The target is a phage tail protein from Gammaproteobacteria.

Target sequence: MEINKQVRNQVIADLDAALVDGEGQPLIAAYFSGRGEPVTASDDGETGYLEVPAISVYMLDGESTGQDFDEEEWSSVLAVEIMDLATNQLDDDLDSFSEKVRGVIDRNYGANGLLSLCNRAGFSYVREEGAPWGSLVLTFSIEYTEEV

Starting nanobody, numbered sequentially along the chain: EVQLVESGGGLVQPGGSLRLSCAASRFLSSFYSLYWVRQAPGKGLEWVSEIEVSSGSTKYPDSVKGRFTISRDNAKNTLYLQMNSLRPEDTAVYYCAALEEISSHGGRSKYIWYRGQGTLVTVSS

Predicted starting complex, target first:
Amino acid sequence: MEINKQVRNQVIADLDAALVDGEGQPLIAAYFSGRGEPVTASDDGETGYLEVPAISVYMLDGESTGQDFDEEEWSSVLAVEIMDLATNQLDDDLDSFSEKVRGVIDRNYGANGLLSLCNRAGFSYVREEGAPWGSLVLTFSIEYTEEV
Amino acid sequence: EVQLVESGGGLVQPGGSLRLSCAASRFLSSFYSLYWVRQAPGKGLEWVSEIEVSSGSTKYPDSVKGRFTISRDNAKNTLYLQMNSLRPEDTAVYYCAALEEISSHGGRSKYIWYRGQGTLVTVSS
């Protein structure tokens, strides 16, 4: 859905603009619109690259909450997945980034007018021991209108 | 170019032991982390051990904890997996893997990871 792509891209733009250090340099190595992983592998799987920290922005589920002749209203779950190297500091690093993300995507967050509602919904730590990265998925309940 | 070559796989009875070896073409101390991963028939990759090079810290999933031990010999550039009390569900192709840090800048990091060709372990009565 084009509206969902617009929402994801606006969220990424707002995060990219805000998540900078004191010199204006990016804190995040890569952003993905849709589900993505911070690893790229060769075709044979013998060599790959890992760039961290990374953020993936995607939708989980959505329901129509209203319809007019030329508009449809949606209620959906936005996910912001923060991915970083699985060190002894992983959870602390993920928690620190989560506070920055939640500072951008606050109660008044509108995604440049695309969203009529954005509420914090939940979080989930996603890890497999021995994997080179882990993640923290932040979820937000969002509402928006699609024009036909 | 980095090469990782696994050896020591074979057929073993349940309750038996086996030691896998991984010969590296570079000093093991040049890597950030070293791993053993496995792939059982019809399944995805599962990690079974990790050693962080600088700290020597080791990690294992519950499925192998207390039975498997990762170790290394830096002089021989060789990583080991000691597998004890083997079960039929341990049957898999076992791969050695390594993570190399290329750069770190402003909290952003880039790594290359490497994996060998694998060695087959079959646990069967």

All structures and binding effects described here are computed predictions, not experimental measurements.

## Trial 1: Y35L+G106P

The pair Y35L+G106P is predicted to diminish binding relative to the starting design, which remains the incumbent. Binder Tyr35, in CDR1, originally grazes target Gly130 and Pro132, while Gly106, in CDR3, lies at the edge of target Pro26 and Leu27. The variant cannot be placed reliably on the target, so its contacts are unknown. Proline may restrict a bend that glycine allows, or leucine may be a poor replacement for the aromatic ring; the two effects cannot be separated.

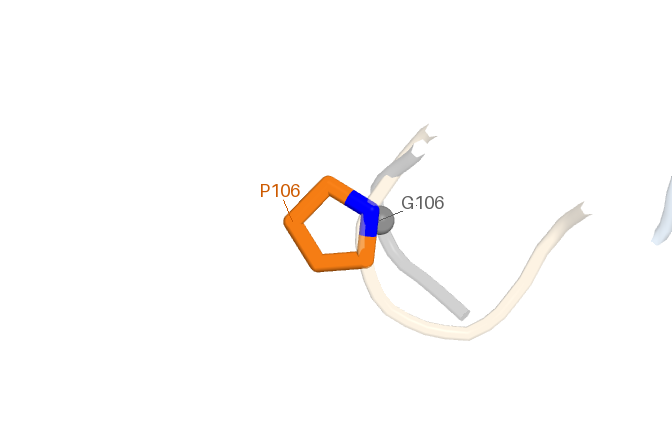
G106P, with no target residue near enough to draw; close-ups show the old side chain in gray, the new in orange and target residues in blue. The close-ups each come from a single predicted structure, whose polar contacts are dashed; the description keeps to bonds found in a majority of the models.

## Trial 2: S29F+E101L

S29F+E101L is predicted to be advantageous, and both substitutions are carried forward. Neither position 29 in CDR1 nor position 101 in CDR3 touches the target consistently, before or after. Elsewhere, binder Glu50 and Lys59 come to rest against target Gly130 and Glu129, respectively, while binder Tyr32 leaves target Leu85. The new hydrophobic side chains may alter how the loops sit, but no direct contact explains the gain.

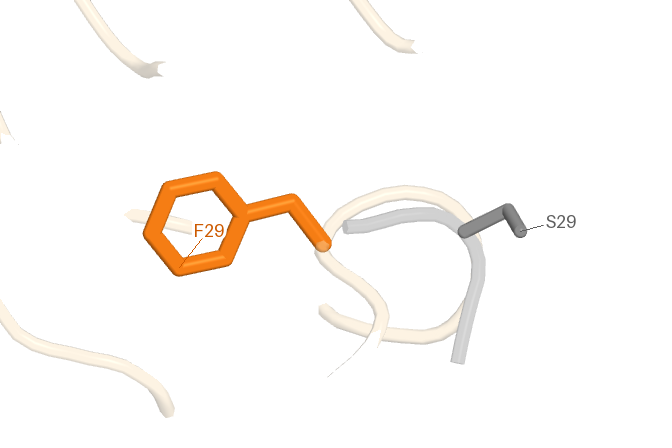
S29F, with the old binder superimposed on the new pose and no target residue near enough to draw.

## Trial 3: W113I

On its own, W113I is predicted to boost binding, and it joins the incumbent. In CDR3, Trp113 lies against target Val39, Ala41, Thr47, Gly48 and Tyr49 and hydrogen-bonds to the backbone of Thr40. Ile113 gives up target Thr40, Ala41 and Thr47 but reaches Leu50, and the backbone hydrogen bond with Gly48 survives. A compact, branched side chain seems to fit this largely nonpolar patch better than a broad indole. Isoleucine also favors the extended backbone that strand pairing requires.

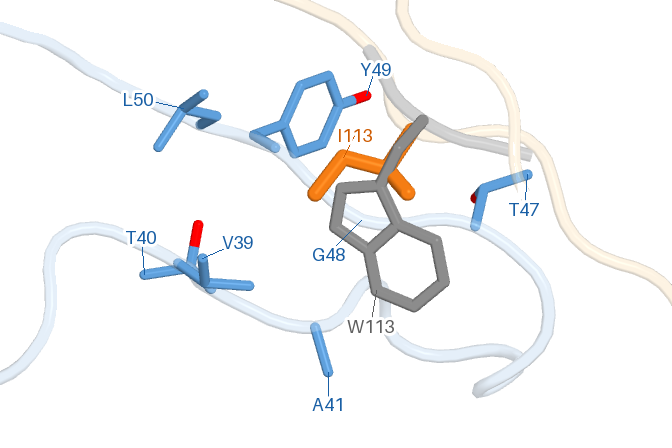
W113I among target Val39, Thr40, Ala41 and Thr47 through Leu50.

## Trial 4: S103G+G107F

The CDR3 pair S103G+G107F is predicted to be tolerated, with no clear gain, so the incumbent stays. Position 103 makes no lasting target contact as either residue. Binder Gly107 only brushes target Val52 and Pro53, whereas Phe107 settles against target Leu27 and Phe97. An aromatic ring suits these hydrophobic neighbors, yet the added contact does not advance the design.

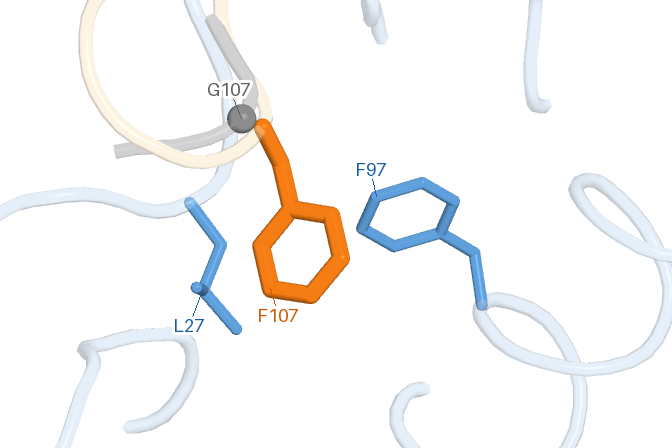
G107F beside target Leu27 and Phe97.

## Trial 5: S104R+G107F

With S104R+G107F, predicted binding is essentially unchanged, and neither substitution is kept. Binder Phe107 again meets target Leu27 and Phe97. Arg104, like the serine it replaces, finds no steady partner on the target, so its added charge has no evident role at the interface.

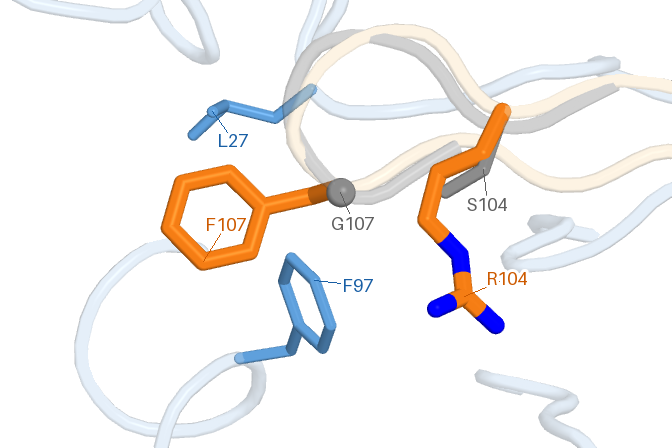
G107F and S104R, shown with target Leu27 and Phe97.

## Trial 6: S109F

S109F is predicted to be tolerated but does not displace the incumbent. Binder Ser109 and Phe109 make the same backbone-to-backbone hydrogen bond with target Val52. Because that bond uses no side-chain atoms, it plausibly leaves room for very different residues. A new contact between binder framework Trp47 and target Trp133 brings no apparent benefit.

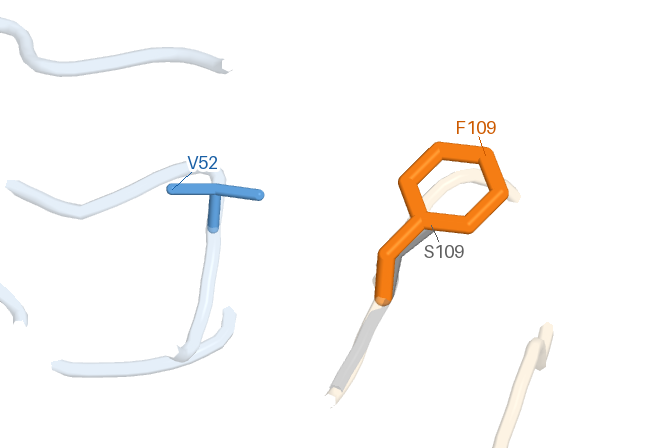
S109F next to target Val52.

## Trial 7: G107F

Taken alone, G107F is predicted to be neutral, and the incumbent keeps its glycine. The ring once more trades glycine's marginal contacts for packing with target Leu27 and Phe97. This argues against a benefit having been masked in trials 4 and 5. Perhaps the value of burying the ring is offset by the loss of glycine's backbone freedom.

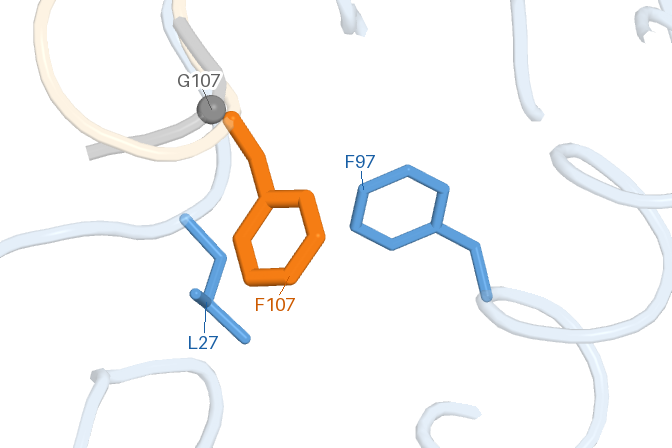
G107F with target Leu27 and Phe97.

## Trial 8: K59E+R108Y+S109M

The combination K59E+R108Y+S109M is predicted to be severely damaging and is discarded. Binder Arg108 runs along target Pro26, Leu27, Ile28 and Ala29 and hydrogen-bonds to the Pro26 backbone. Tyr108 retains that packing and adds target Pro53, but loses the hydrogen bond. In CDR2, Lys59 touches target Glu129 while lying near the similarly charged target Arg127. Glu59 removes that repulsion only to place a negative charge against Glu129.

Binder Met109 preserves the backbone bond with target Val52, and binder Trp47 gains target Trp133, both as in trial 6. The lost hydrogen bond and the charge reversal are therefore the likelier causes, although neither is isolated.

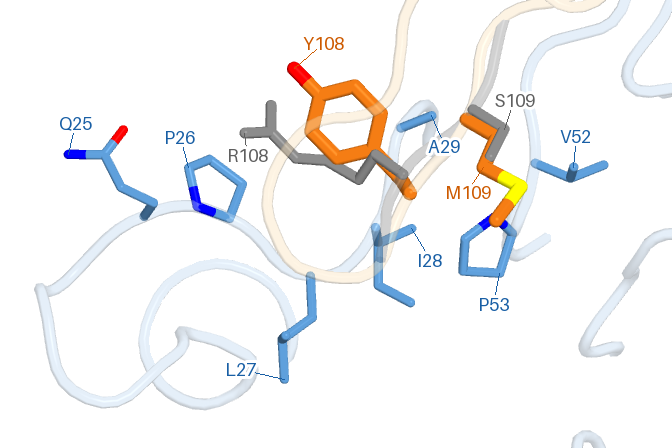
R108Y and S109M with target Gln25 through Ala29, Val52 and Pro53.

## Trial 9: S57T+K110R+I113F

Predicted binding diminishes with S57T+K110R+I113F, so the incumbent stands. Position 57 in CDR2 has no stable target contact in either form. Binder Arg110 keeps lysine's contacts with target Tyr49 and Glu51 and adds a salt bridge to the latter, which would ordinarily help. Binder Phe113 holds on to target Val39 and Gly48 but loses Tyr49 and Leu50. A poorer aromatic fit at 113 would agree with trial 3, though the other substitutions may contribute.

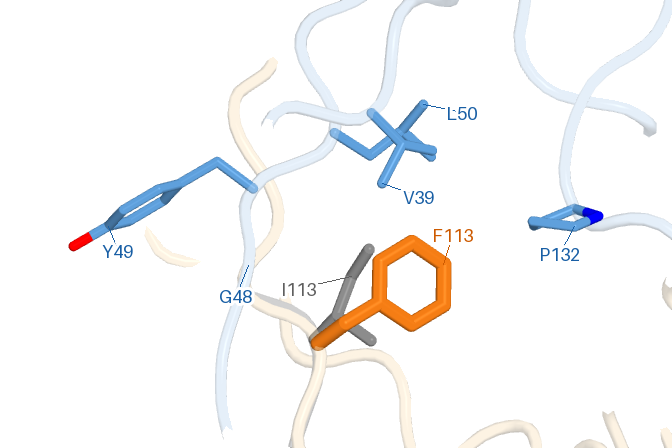
I113F amid target Val39, Gly48, Tyr49, Leu50 and Pro132.

## Trial 10: I102Y+G107D

I102Y+G107D is predicted to be tolerated without improving binding, and it is not adopted. Binder Ile102 leans on target Tyr49, a contact that Tyr102 does not maintain. Meanwhile, binder Asp107 reaches target Leu27, and framework Arg115 gains contact with target Gly45. These changes may cancel, or each may simply matter little.

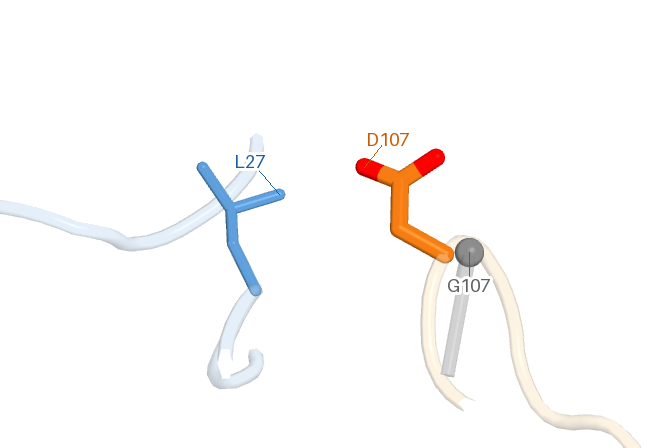
G107D beside target Leu27.

## Trial 11: G107R+R108G

G107R+R108G, which moves the arginine one place along CDR3, is predicted to be damaging and is dropped. Binder Gly108 loses the hydrogen bond to target Pro26 and the close fit along Pro26 through Ala29. Arg107 only skims target Pro26, Leu27, Val52 and Pro53. Since net charge is unchanged, the result suggests that the arginine's exact placement matters.

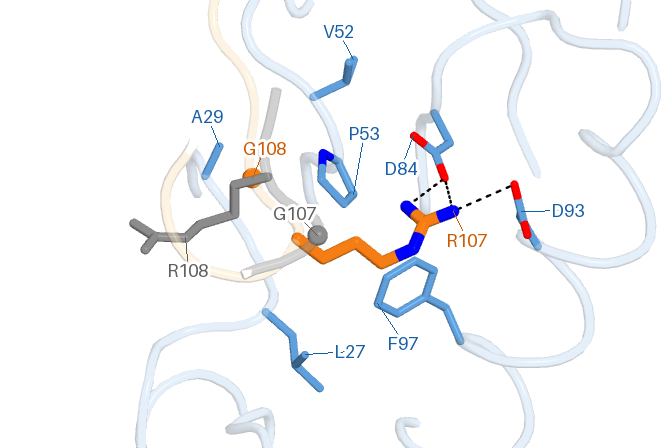
R108G and G107R with target residues including Leu27, Ala29, Val52 and Pro53.

## Trial 12: S30D+S33A+G107F

Together, S30D+S33A+G107F are predicted to boost binding, and all three enter the incumbent. CDR1 positions 30 and 33 have no persistent target contact before or after, while Phe107 takes its familiar place against target Leu27 and Phe97. Binder Tyr32 regains target Leu85, and binder Ile113 loses target Tyr49.

Because G107F alone is neutral, the gain probably involves one or both CDR1 substitutions, possibly in concert with it. They may help position the nearby Tyr32, although trial 2 shows that a design can also improve while losing that residue's contact.

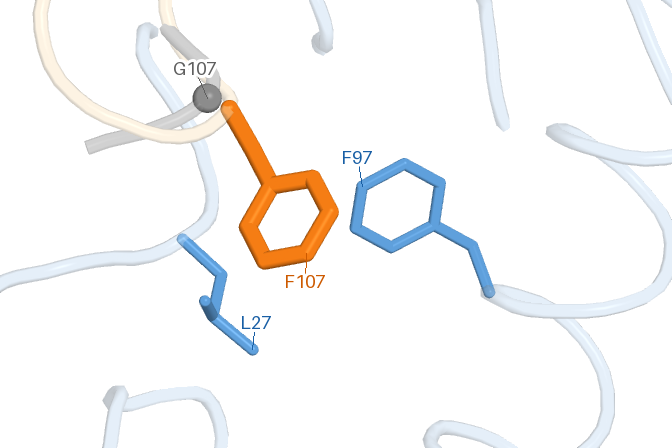
G107F near target Leu27 and Phe97.

## Trial 13: I102M

I102M leaves predicted binding about the same, and isoleucine is retained. Both binder side chains rest on target Tyr49, so flexible methionine appears to cover the ring about as well as branched isoleucine does. Alongside trial 10, this suggests a fairly permissive position.

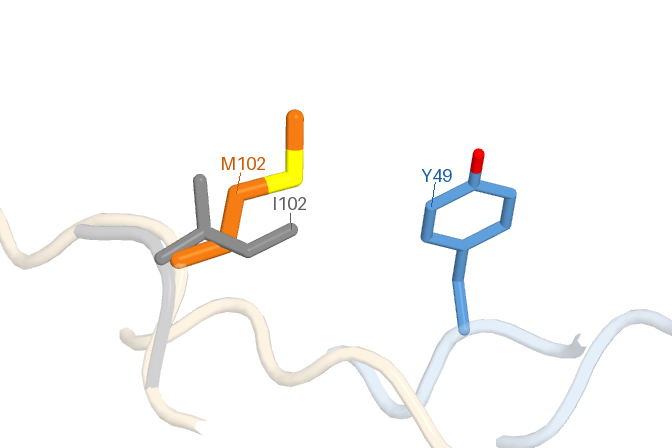
I102M beside target Tyr49.

## Trial 14: R108W+S109W+I113Q

R108W+S109W+I113Q is predicted to diminish binding sharply, leaving the incumbent in place. Binder Arg108, Ser109 and Ile113 hydrogen-bond to the backbones of target Pro26, Val52 and Gly48, respectively. No dependable bound arrangement emerges for the variant, so the fate of those bonds is unknown. Two adjacent indoles may crowd the interface, and polar glutamine may suit position 113 poorly, but no single cause can be assigned.

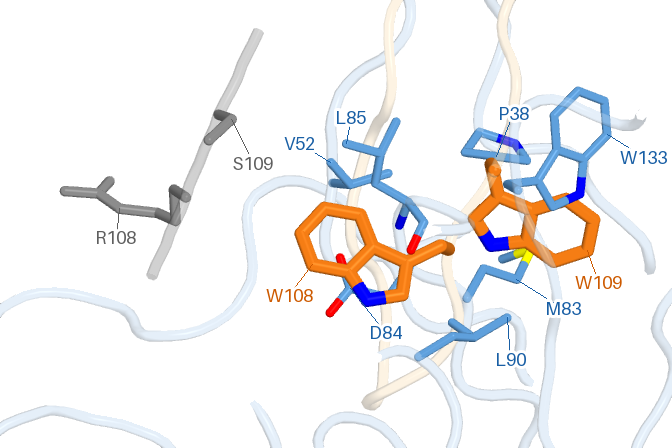
R108W and S109W overlaid on the earlier design's pose, with target residues including Pro38, Val52, Leu85 and Trp133.

## Trial 15: I113W

The reversion I113W is predicted to be strongly damaging, so isoleucine stays. Binder Trp113 keeps the contact and backbone bond with target Gly48 and adds target Thr47. Farther away, binder Tyr35 and Glu50 both lose target Gly130, and binder Glu46 is no longer near the like charge of target Glu128. The bulky ring may shift the nanobody away from this target loop. As in trial 3, a single substitution shows a predicted preference for isoleucine over tryptophan.

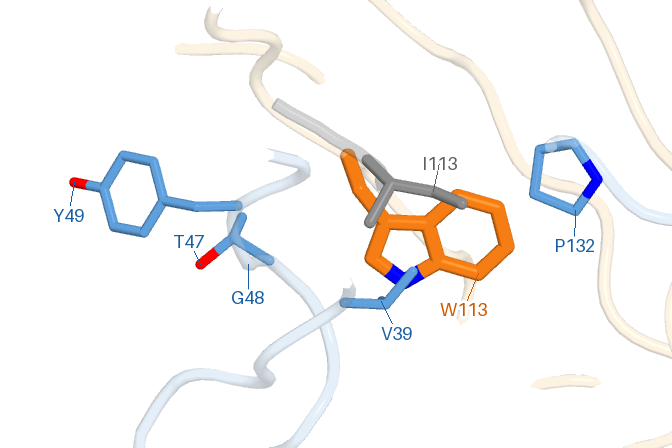
I113W with target Val39, Thr47, Gly48, Tyr49 and Pro132.

## The resulting design

The best design is the incumbent from trial 12. It carries S29F+S30D+S33A+E101L+G107F+W113I and is predicted to bind far better than the starting nanobody, with a confidently modelled interface.

Final sequence: EVQLVESGGGLVQPGGSLRLSCAASRFLFDFYALYWVRQAPGKGLEWVSEIEVSSGSTKYPDSVKGRFTISRDNAKNTLYLQMNSLRPEDTAVYYCAALELISSHGFRSKYIIYRGQGTLVTVSS

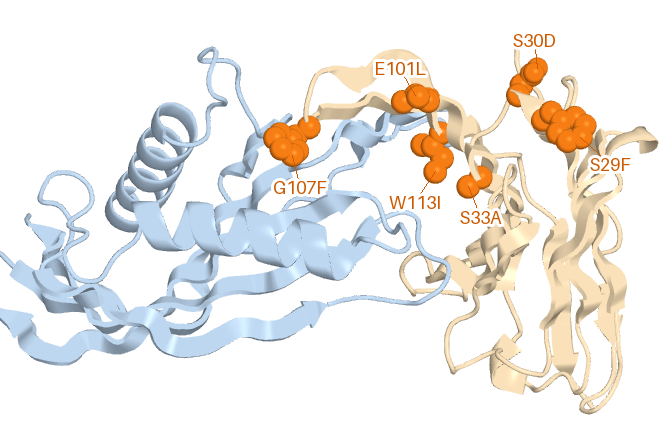
The final complex, with the target in pale blue, the binder in pale orange and side chains that differ from the start as orange spheres.

The predictions favor a binder whose CDR3 pairs with the target like an extra strand, with the backbones of positions 109, 111 and 113 bonded to target Val52, Leu50 and Gly48. Around this pairing, nonpolar and aromatic binder side chains Leu99, Ile102, Tyr111 and Ile112 cover target Tyr49, Leu50 and Leu85. Binder Tyr35, Trp47, Glu50 and Lys59 form a second patch against target Glu129 through Trp133, though their individual contributions are untested.

The clearest preference is for compact, branched isoleucine at 113. Arginine at 108, which combines long reach with a hydrogen bond, also appears favored, although it is only ever replaced alongside other residues. Positions 102, 107 and 109 accept some variety, and substitutions outside the contact surface can help in combination. The predictions argue against large aromatics at 113 and, less certainly, against removing Arg108, placing an acid at 59, or combining Leu35 with Pro106.